Recognition of calmodulin by a helical minibinder

The starting design was a 73-residue minibinder that lay against calmodulin, the calcium-sensing protein, with both of its helices.

Target sequence: MADHLTEEQVAEFKEAFSLFDKDGDETITPKELGTVMRSLGQNPTEAELQDMINEVDADGNSTIGSPEFLTMMARKMRDTDREEEI

Starting design: PSPAEREAEARRRRKNHLLKMLLLGQVRELEARLRAYLAAGDDSPAARRAIRRLRRTIRIFRAVIRQIEREEQ

Co-folded model of the target and the binder:
Amino acid sequence: MADHLTEEQVAEFKEAFSLFDKDGDETITPKELGTVMRSLGQNPTEAELQDMINEVDADGNSTIGSPEFLTMMARKMRDTDREEEI
Amino acid sequence: PSPAEREAEARRRRKNHLLKMLLLGQVRELEARLRAYLAAGDDSPAARRAIRRLRRTIRIFRAVIRQIEREEQ
């Protein structure tokens, strides 16, 4: 059970995810990802953006959904919690 | 290592990089919201709760970013 986000964490992380979701459809497009990365000083190509999104795109719709984001977060946090529990 | 194993590692690195970029962008926006709450000077219980939630979320996101950076080394 240590590999689950709490309901409060899910709500908090979904709210943070929505900051990138300009259209309100709970997905992040390659264009939105590119805007974020350029604001952080990077200059990805369209192909690089698409490659990154494809790694997590379970639906094949070329976007990042909040469930994929939450799954990645839960996995990373589980590793931290497991280390502390042992 | 096989070509398939090298590709799997490359996919893992791209996924980690994606998560790191998303989290860095989100932290920037969460920190801006935190600054706005602090500048407003609202000391109500609701405002204090919102500030604690923002600080907690930022801390968690930065910890995950550090974990990804360690895996890159």
């Amino acid at each position: 059970m240590a590999d689950h986000l709490t309901e409060e964490q899910v709500a908090e992380f979904k709210e943070a995810f929505s900051l990138f979701d300009k259209d309100g459809d709970e997905t992040i497009t390659p264009k939105e990802l590119g805007t974020v990365m350029r604001s952080l000083g990077q200059n990805p190509t369209e192909a690089e953006l698409q490659d990154m999104i494809n790694e997590v795109d379970a639906d094949g719709n070329s976007t990042i959904g909040s469930p994929e984001f939450l799954t990645m977060m839960a996995r990373k946090m589980r590793d931290t919690d497991r280390e502390e529990e042992i | 290592p096989s070509p398939a194993e090298r590709e799997a590692e490359a996919r893992r690195r791209r996924k980690n990089h994606l998560l790191k970029m998303l989290l860095l962008g989100q932290v920037r926006e969460l920190e801006a919201r935190l600054r706005a709450y602090l500048a407003a000077g609202d000391d109500s219980p609701a405002a204090r709760r919102a500030i604690r939630r923002l600080r907690r979320t930022i801390r968690i996101f930065r910890a995950v970013i550090r974990q990804i950076e360690r895996e890159e080394q």

All structures and binding effects described here came from model predictions, and experiments might show otherwise.

On the binder's first helix, Leu18 sat among the target's Leu33, Met52, Val56 and Ile64, while binder Leu19, Leu23 and Gln26 gathered around target Phe69. On the second helix, Ile60, Phe61 and Val64 covered a patch including the target's Phe13, Met73 and Met77. Salt bridges bordered this largely hydrophobic surface, joining binder Arg14 to target Glu55, binder Arg53 and Arg56 to target Glu8 and Glu12, and binder Glu71 to target Lys76. Each step altered the best design so far, the incumbent, and was compared with it.

Step 1. Between the incumbent and a variant with glutamine in place of Arg53, the better predicted binder was the incumbent, by far. The arginine, on the second helix, had paired with the target's Glu8 and Glu12, and the variant could not be placed reliably. Glutamine can form hydrogen bonds but has no charge, which suggested that this acidic patch needed a positive partner.

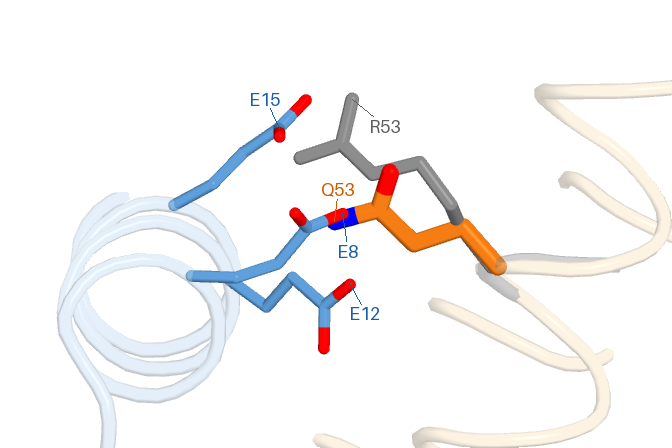
Glutamine (orange) in place of Arg53 (gray), overlaid on the incumbent's pose, with target Glu8, Glu12 and Glu15 (blue). Only one of the repeated predictions is pictured each time, with dashes for its possible hydrogen bonds; the text counts only contacts that most of the models share.

Step 2. Arginine in place of Leu23, phenylalanine in place of Leu30 and methionine in place of Phe61 were together a large predicted loss for binding. Leu23 had rested on target Phe69 and Met73, Leu30 on target Ala16 and Leu19, and Phe61 on target Phe13, Ala16 and Met73. No dependable complex emerged. Burying a charge at position 23 was a plausible cause, though the changes were not separated.

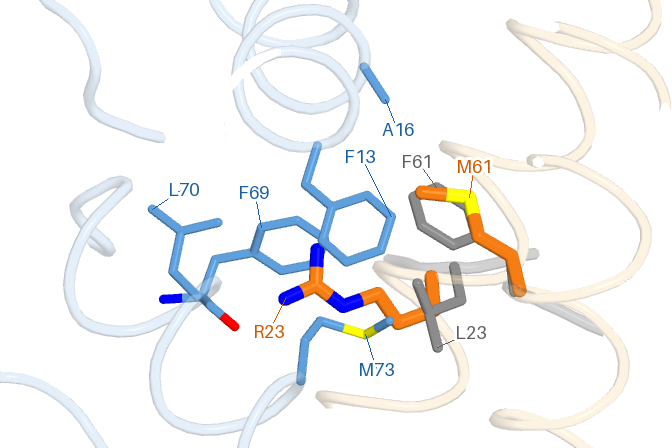
Arginine in place of Leu23 and methionine in place of Phe61, overlaid on the incumbent's pose near target Phe13, Phe69 and Met73.

Step 3. As far as predicted binding went, phenylalanine in place of His17 was neutral. The new ring, on the first helix, kept the histidine's contact with target Met52 and reached target Met37, while binder Gln67 lost its hydrogen bond to target Thr80. Aromatic rings generally sit well against methionine, but here the added contact brought no net advantage.

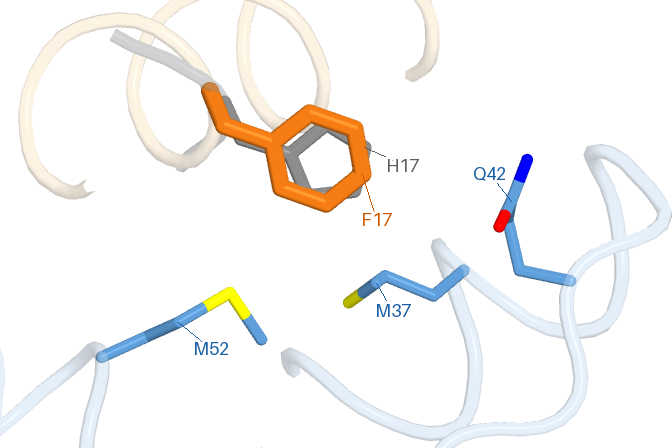
Phenylalanine in place of His17, with target Met37, Gln42 and Met52.

Step 4. Lysine in place of Arg14, tyrosine in place of Leu18 and leucine in place of Arg33 could be called a heavy loser in modelled binding. Arg14 had paired with target Glu55, and Arg33 had only grazed target Glu15 and Leu19. Leu18 had filled the hollow around target Leu33 and Ile64, where a bulkier ring with a hydroxyl might fit badly. The variant's position was too uncertain to check this.

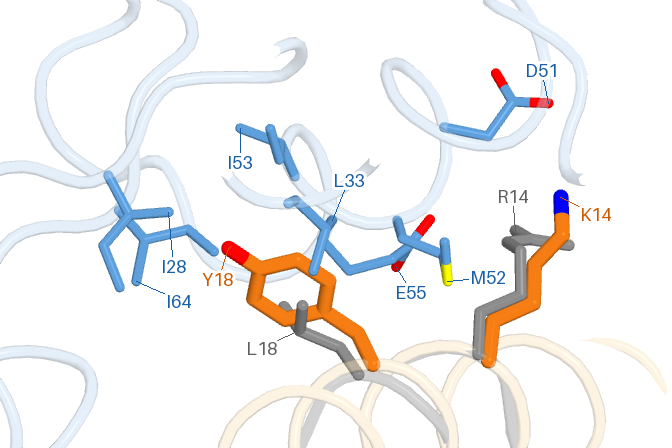
Tyrosine in place of Leu18 and lysine in place of Arg14, overlaid on the incumbent's pose near target Leu33, Met52, Glu55 and Ile64.

Step 5. Valine in place of Gln26 was predicted to leave binding about unchanged. The shorter side chain still met the target's Ala16 and Phe20 but no longer its Phe69, and binder Gln67 lost its hydrogen bond to target Thr80. A better match to nonpolar surroundings may have been offset by poorer reach.

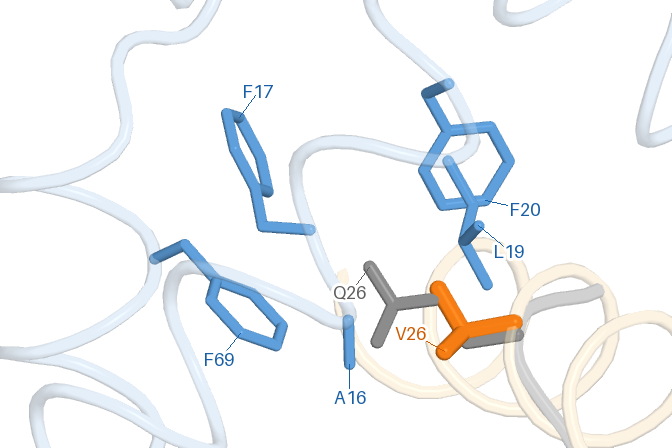
Valine in place of Gln26, with target Ala16, Phe20 and Phe69.

Step 6. With glutamate in place of Asn16, alanine in place of Leu18 and arginine in place of Gln67, computed binding was severely impaired. Asn16 and Gln67 had formed hydrogen bonds to target Lys76 and Thr80 respectively, and the variant found no convincing arrangement. Alanine probably left the hollow at position 18 underfilled, although the other changes may have contributed.

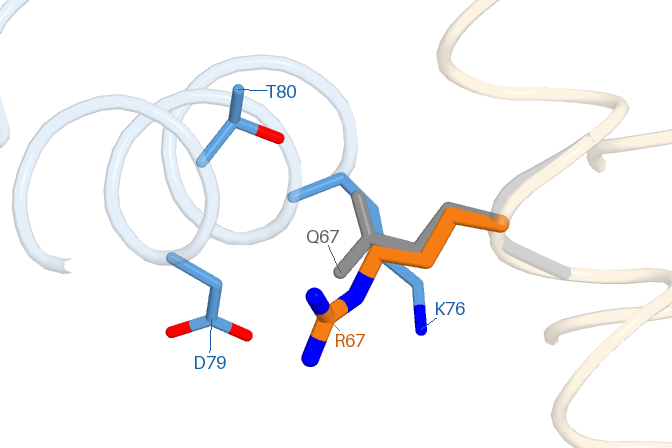
Arginine in place of Gln67, overlaid on the incumbent's pose near target Lys76, Asp79 and Thr80.

Step 7. Of the incumbent and a variant with methionine in place of Gln26, the variant was predicted to bind better. Methionine kept the contacts with target Ala16, Phe20 and Phe69 and added target Phe17. It appeared to unite glutamine's reach with valine's nonpolar character, as an aromatic pocket would favor. Binder Leu30 left target Ala16, and binder Gln67 lost its hydrogen bond to target Thr80, yet this variant became the incumbent.

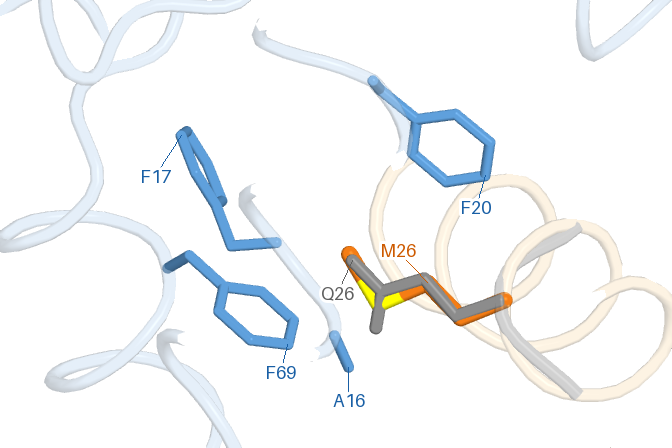
Methionine in place of Gln26, with target Ala16, Phe17, Phe20 and Phe69.

Step 8. Tyrosine in place of Arg14, alanine in place of Arg56 and isoleucine in place of Val64 amounted to a predicted loss for binding. Tyrosine touched target Glu55 without the former salt bridge, isoleucine met target Met73 and Lys76 as valine had, and binder Leu22 gained contact with target Leu33. Alanine gave up the salt bridges to target Glu8 and Glu12, perhaps the main cost, though it was not tested alone.

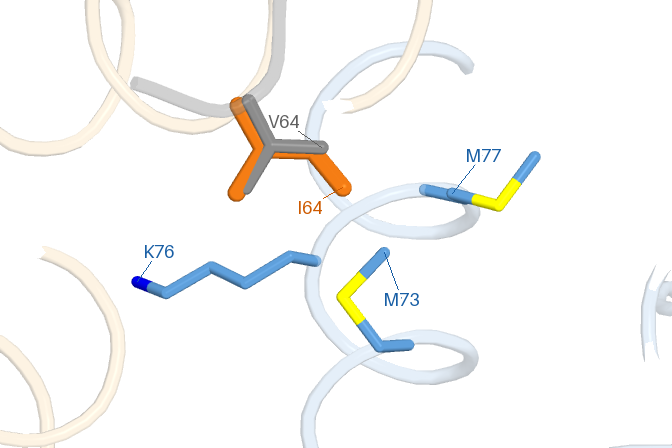
Isoleucine in place of Val64, with target Met73, Lys76 and Met77.

Step 9. For expected binding, tyrosine in place of Leu19, isoleucine in place of Leu30 and asparagine in place of Gln67 were jointly detrimental. Tyrosine retained target Phe69 and Met72 and added target Val56. Asparagine formed hydrogen bonds to the target's Thr80 and Lys76 backbone. However, isoleucine only brushed target Leu19, binder Glu29 shifted from that residue to target Phe20, and binder Lys15 left target Met72. Disturbed packing may have outweighed the new contacts.

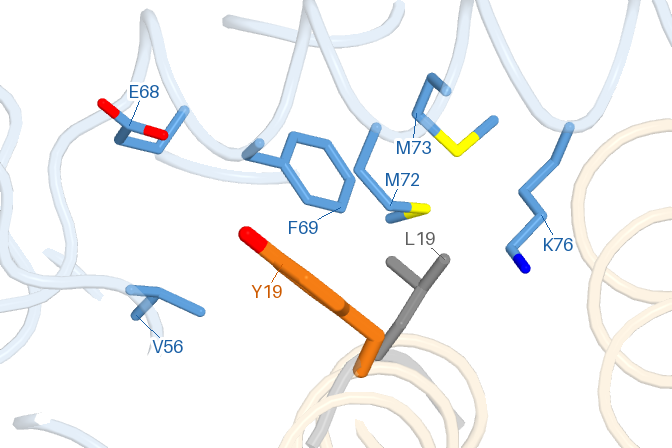
Tyrosine in place of binder Leu19, with target Val56, Phe69 and Met72.

Step 10. Methionine in place of Gln67 could be called neutral for predicted binding. Where glutamine had leaned on target Thr80, methionine also lay against target Lys76 and Asp79, and binder Arg70 gained a salt bridge to target Glu83. This polar rim seemed to offer little reward for a hydrophobic side chain, and glutamine stayed.

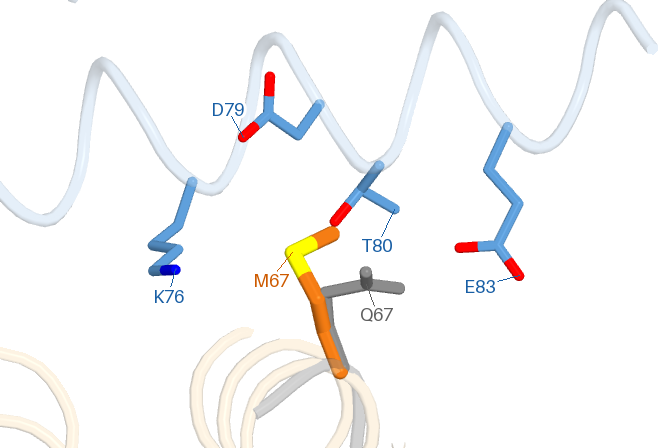
Methionine in place of Gln67, with target Lys76, Asp79, Thr80 and Glu83.

Step 11. Phenylalanine in place of His17, now in the design carrying Met26, was predicted to leave binding much as it was. The ring again extended the contact from target Met52 to target Met37. No hydrogen bond was lost this time, which suggested that the extra packing was itself worth little.

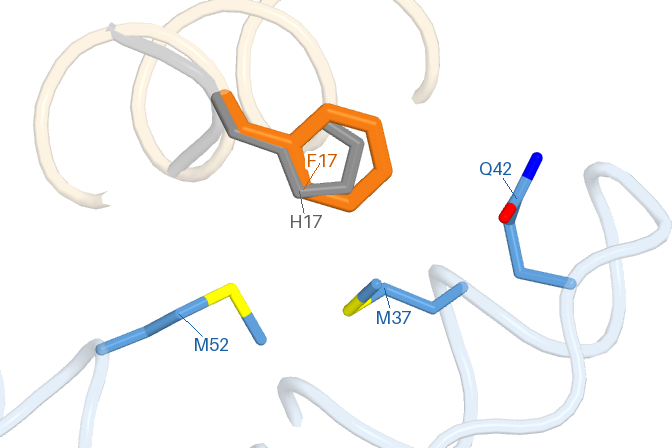
Phenylalanine in place of His17, beside target Met37, Gln42 and Met52.

Step 12. With leucine in place of Arg14, tryptophan in place of Asn16 and phenylalanine in place of Arg33, modelled binding was improved. Leucine traded a salt bridge for packing against the target's Asp51, Met52 and Glu55. Tryptophan traded a hydrogen bond to target Lys76 for a seat along the target's Met72, Arg75 and Lys76, whose long side chains can suit a broad ring. Phenylalanine settled on target Leu19, which arginine had scarcely reached. Wider nonpolar coverage was the likely benefit, though no single change could be credited, and all three were carried forward.

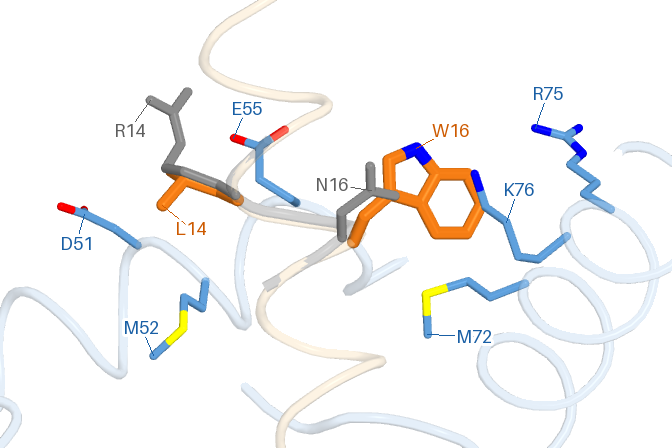
Leucine in place of Arg14 and tryptophan in place of Asn16, with target Asp51, Met52, Glu55, Met72, Arg75 and Lys76.

Step 13. Between the new incumbent and a variant with lysine in place of Leu24, neither was clearly the better predicted binder. Both side chains rested on target Leu40. Lysine's hydrocarbon stem presumably stood in for leucine while its charge remained in water. The change was not kept.

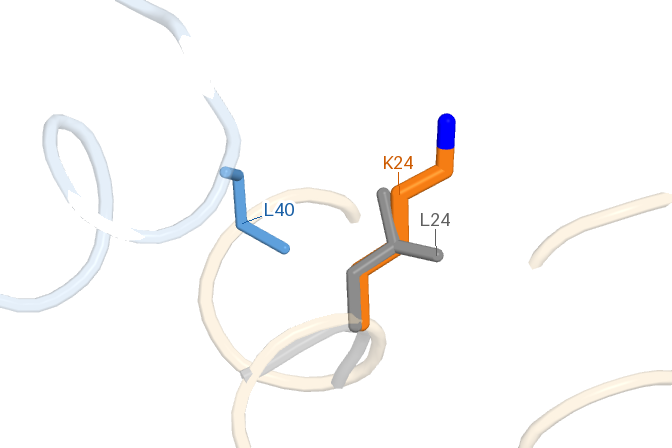
Lysine in place of Leu24, with target Leu40.

Step 14. Isoleucine in place of Arg28, isoleucine in place of Glu29 and asparagine in place of Arg66 made for a large loss in computed binding. Arg28 had formed hydrogen bonds with target Ser39, including its backbone, and Glu29 had lain across target Leu19 and Phe20. Arg66 had no lasting partner on the target. No trustworthy pose resulted, so isoleucine's inability to replace those hydrogen bonds remained only a possible explanation.

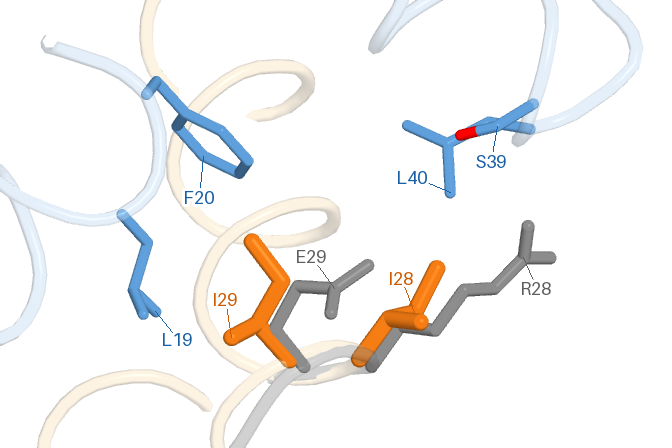
Isoleucine in place of both Arg28 and Glu29, overlaid on the incumbent's pose near target Leu19, Phe20, Ser39 and Leu40.

Step 15. As far as predicted binding went, proline in place of Leu19, glutamate in place of Phe33 and glycine in place of Ala63 were strongly detrimental. Proline kept target Met72 but lost target Phe69 and Met73, and glutamate abandoned target Leu19. Position 63 made no steady contact before or after. Nearby packing also shifted, with binder Lys15 and Leu18 leaving target Val56. Since proline and glycine both tend to destabilize helices, the fold may have suffered along with the interface.

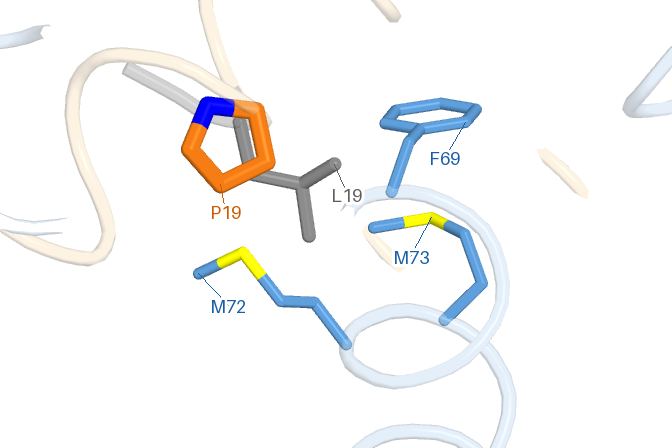
Proline in place of binder Leu19, with target Phe69, Met72 and Met73.

Step 16. Phenylalanine in place of Leu23, glutamine in place of Leu24 and tyrosine in place of Arg28 counted as a losing combination for predicted binding, by a wide margin. The old residues had engaged the target's Phe69 and Met73, its Leu40 and its Ser39 respectively, and the new ones could not be located with confidence. Because position 24 had tolerated lysine, crowding at 23 or lost hydrogen bonds at 28 seemed the likelier causes.

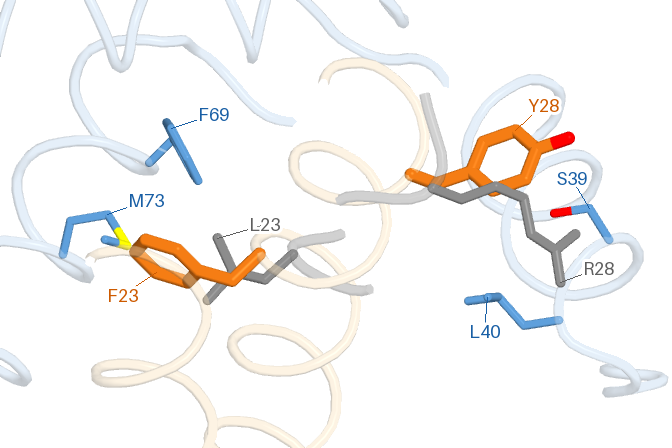
Tyrosine in place of Arg28 and phenylalanine in place of Leu23, overlaid on the incumbent's pose near target Ser39, Leu40, Phe69 and Met73.

Step 17. Lysine in place of Arg53 was predicted to leave binding essentially unchanged. The arginine by then formed salt bridges with target Glu12 and Glu15, whereas lysine simply lay against Glu12, and binder Leu18 gained contact with target Ile53. Set beside the glutamine of step 1, this suggested that positive charge near the patch mattered more than a particular bridge. Arginine was retained.

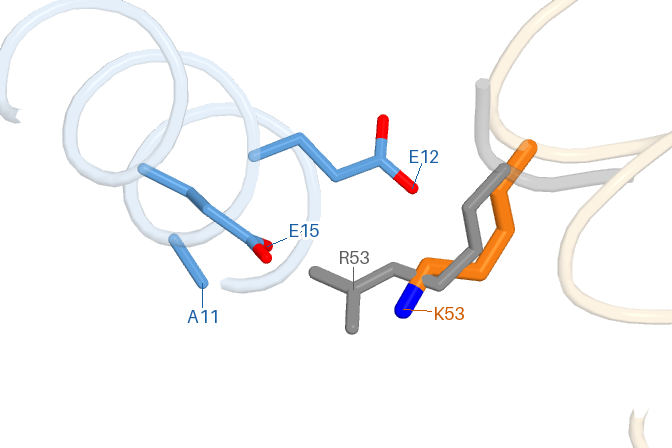
Lysine in place of Arg53, with target Ala11, Glu12 and Glu15.

Step 18. With phenylalanine in place of His17, this time in the incumbent from step 12, expected binding was preserved. Histidine had only skimmed target Met37 and Met52, and phenylalanine sat against both. Once more the closer contact gave no clear benefit, and histidine stayed.

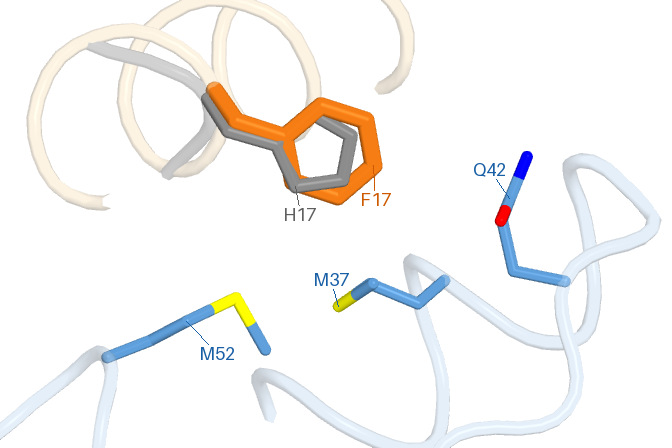
Phenylalanine in place of His17, near target Met37, Gln42 and Met52.

Step 19. Of the incumbent and a variant with tryptophan in place of Ile68, the incumbent was much the better predicted binder. Both residues, late in the second helix, touched target Lys76. Binder Val64 lost target Met73, while binder Thr57 gained target Phe13. The large ring may have nudged the helix, but these modest shifts did not explain the size of the loss.

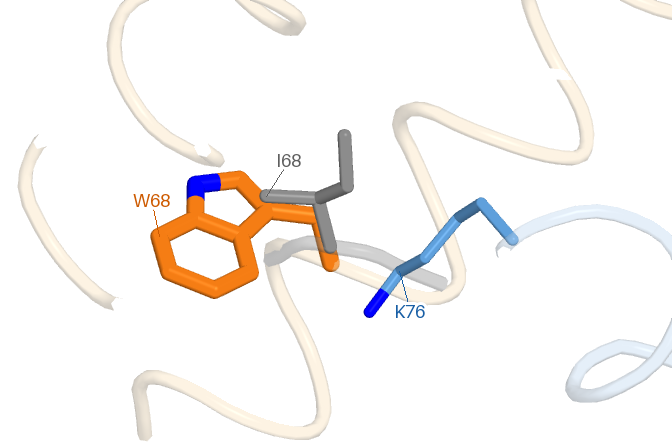
Tryptophan in place of Ile68, with target Lys76.

The best design overall was the one from step 12, which was predicted to bind far better than the start. It carried leucine in place of Arg14, tryptophan in place of Asn16, methionine in place of Gln26 and phenylalanine in place of Arg33.

Final design: PSPAEREAEARRRLKWHLLKMLLLGMVRELEAFLRAYLAAGDDSPAARRAIRRLRRTIRIFRAVIRQIEREEQ

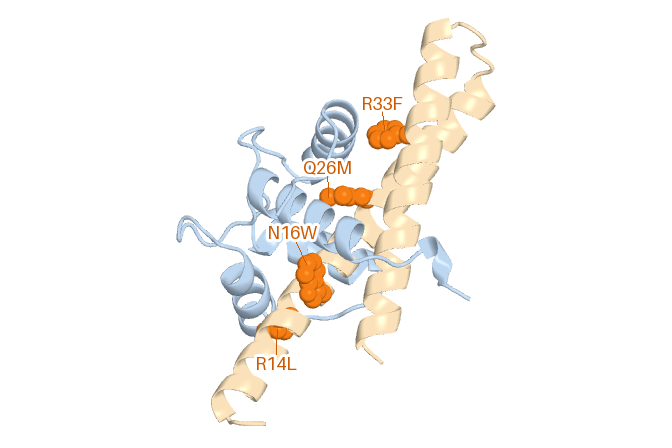
The whole final complex, with calmodulin in pale blue, the binder in pale orange and the side chains that differ from the start as orange spheres.

The predictions favored a hydrophobic core fitted to calmodulin's methionines and phenylalanines, built on binder Leu18, Leu19 and Leu23 and backed by Ile60, Phe61 and Val64. At binder position 26 they favored a long, flexible, nonpolar side chain, and methionine there was the only gain traced to a single change. Around the core they favored, as a group, leucine at 14 and aromatic rings at 16 and 33. Among polar features, they favored positive charge at 53, and probably at 56, facing the target's acidic first helix. Less directly, they supported keeping binder Arg28 as a hydrogen-bond donor to target Ser39.

The changes made singly at binder positions 17, 24 and 67 were tolerated without predicted gain, even when they added contacts. The predictions argued against removing the charge at 53 or placing tryptophan at 68. On the weaker evidence of combined changes, they also disfavored resizing the core leucines, burying a charge among them, and putting proline or glycine within the helices.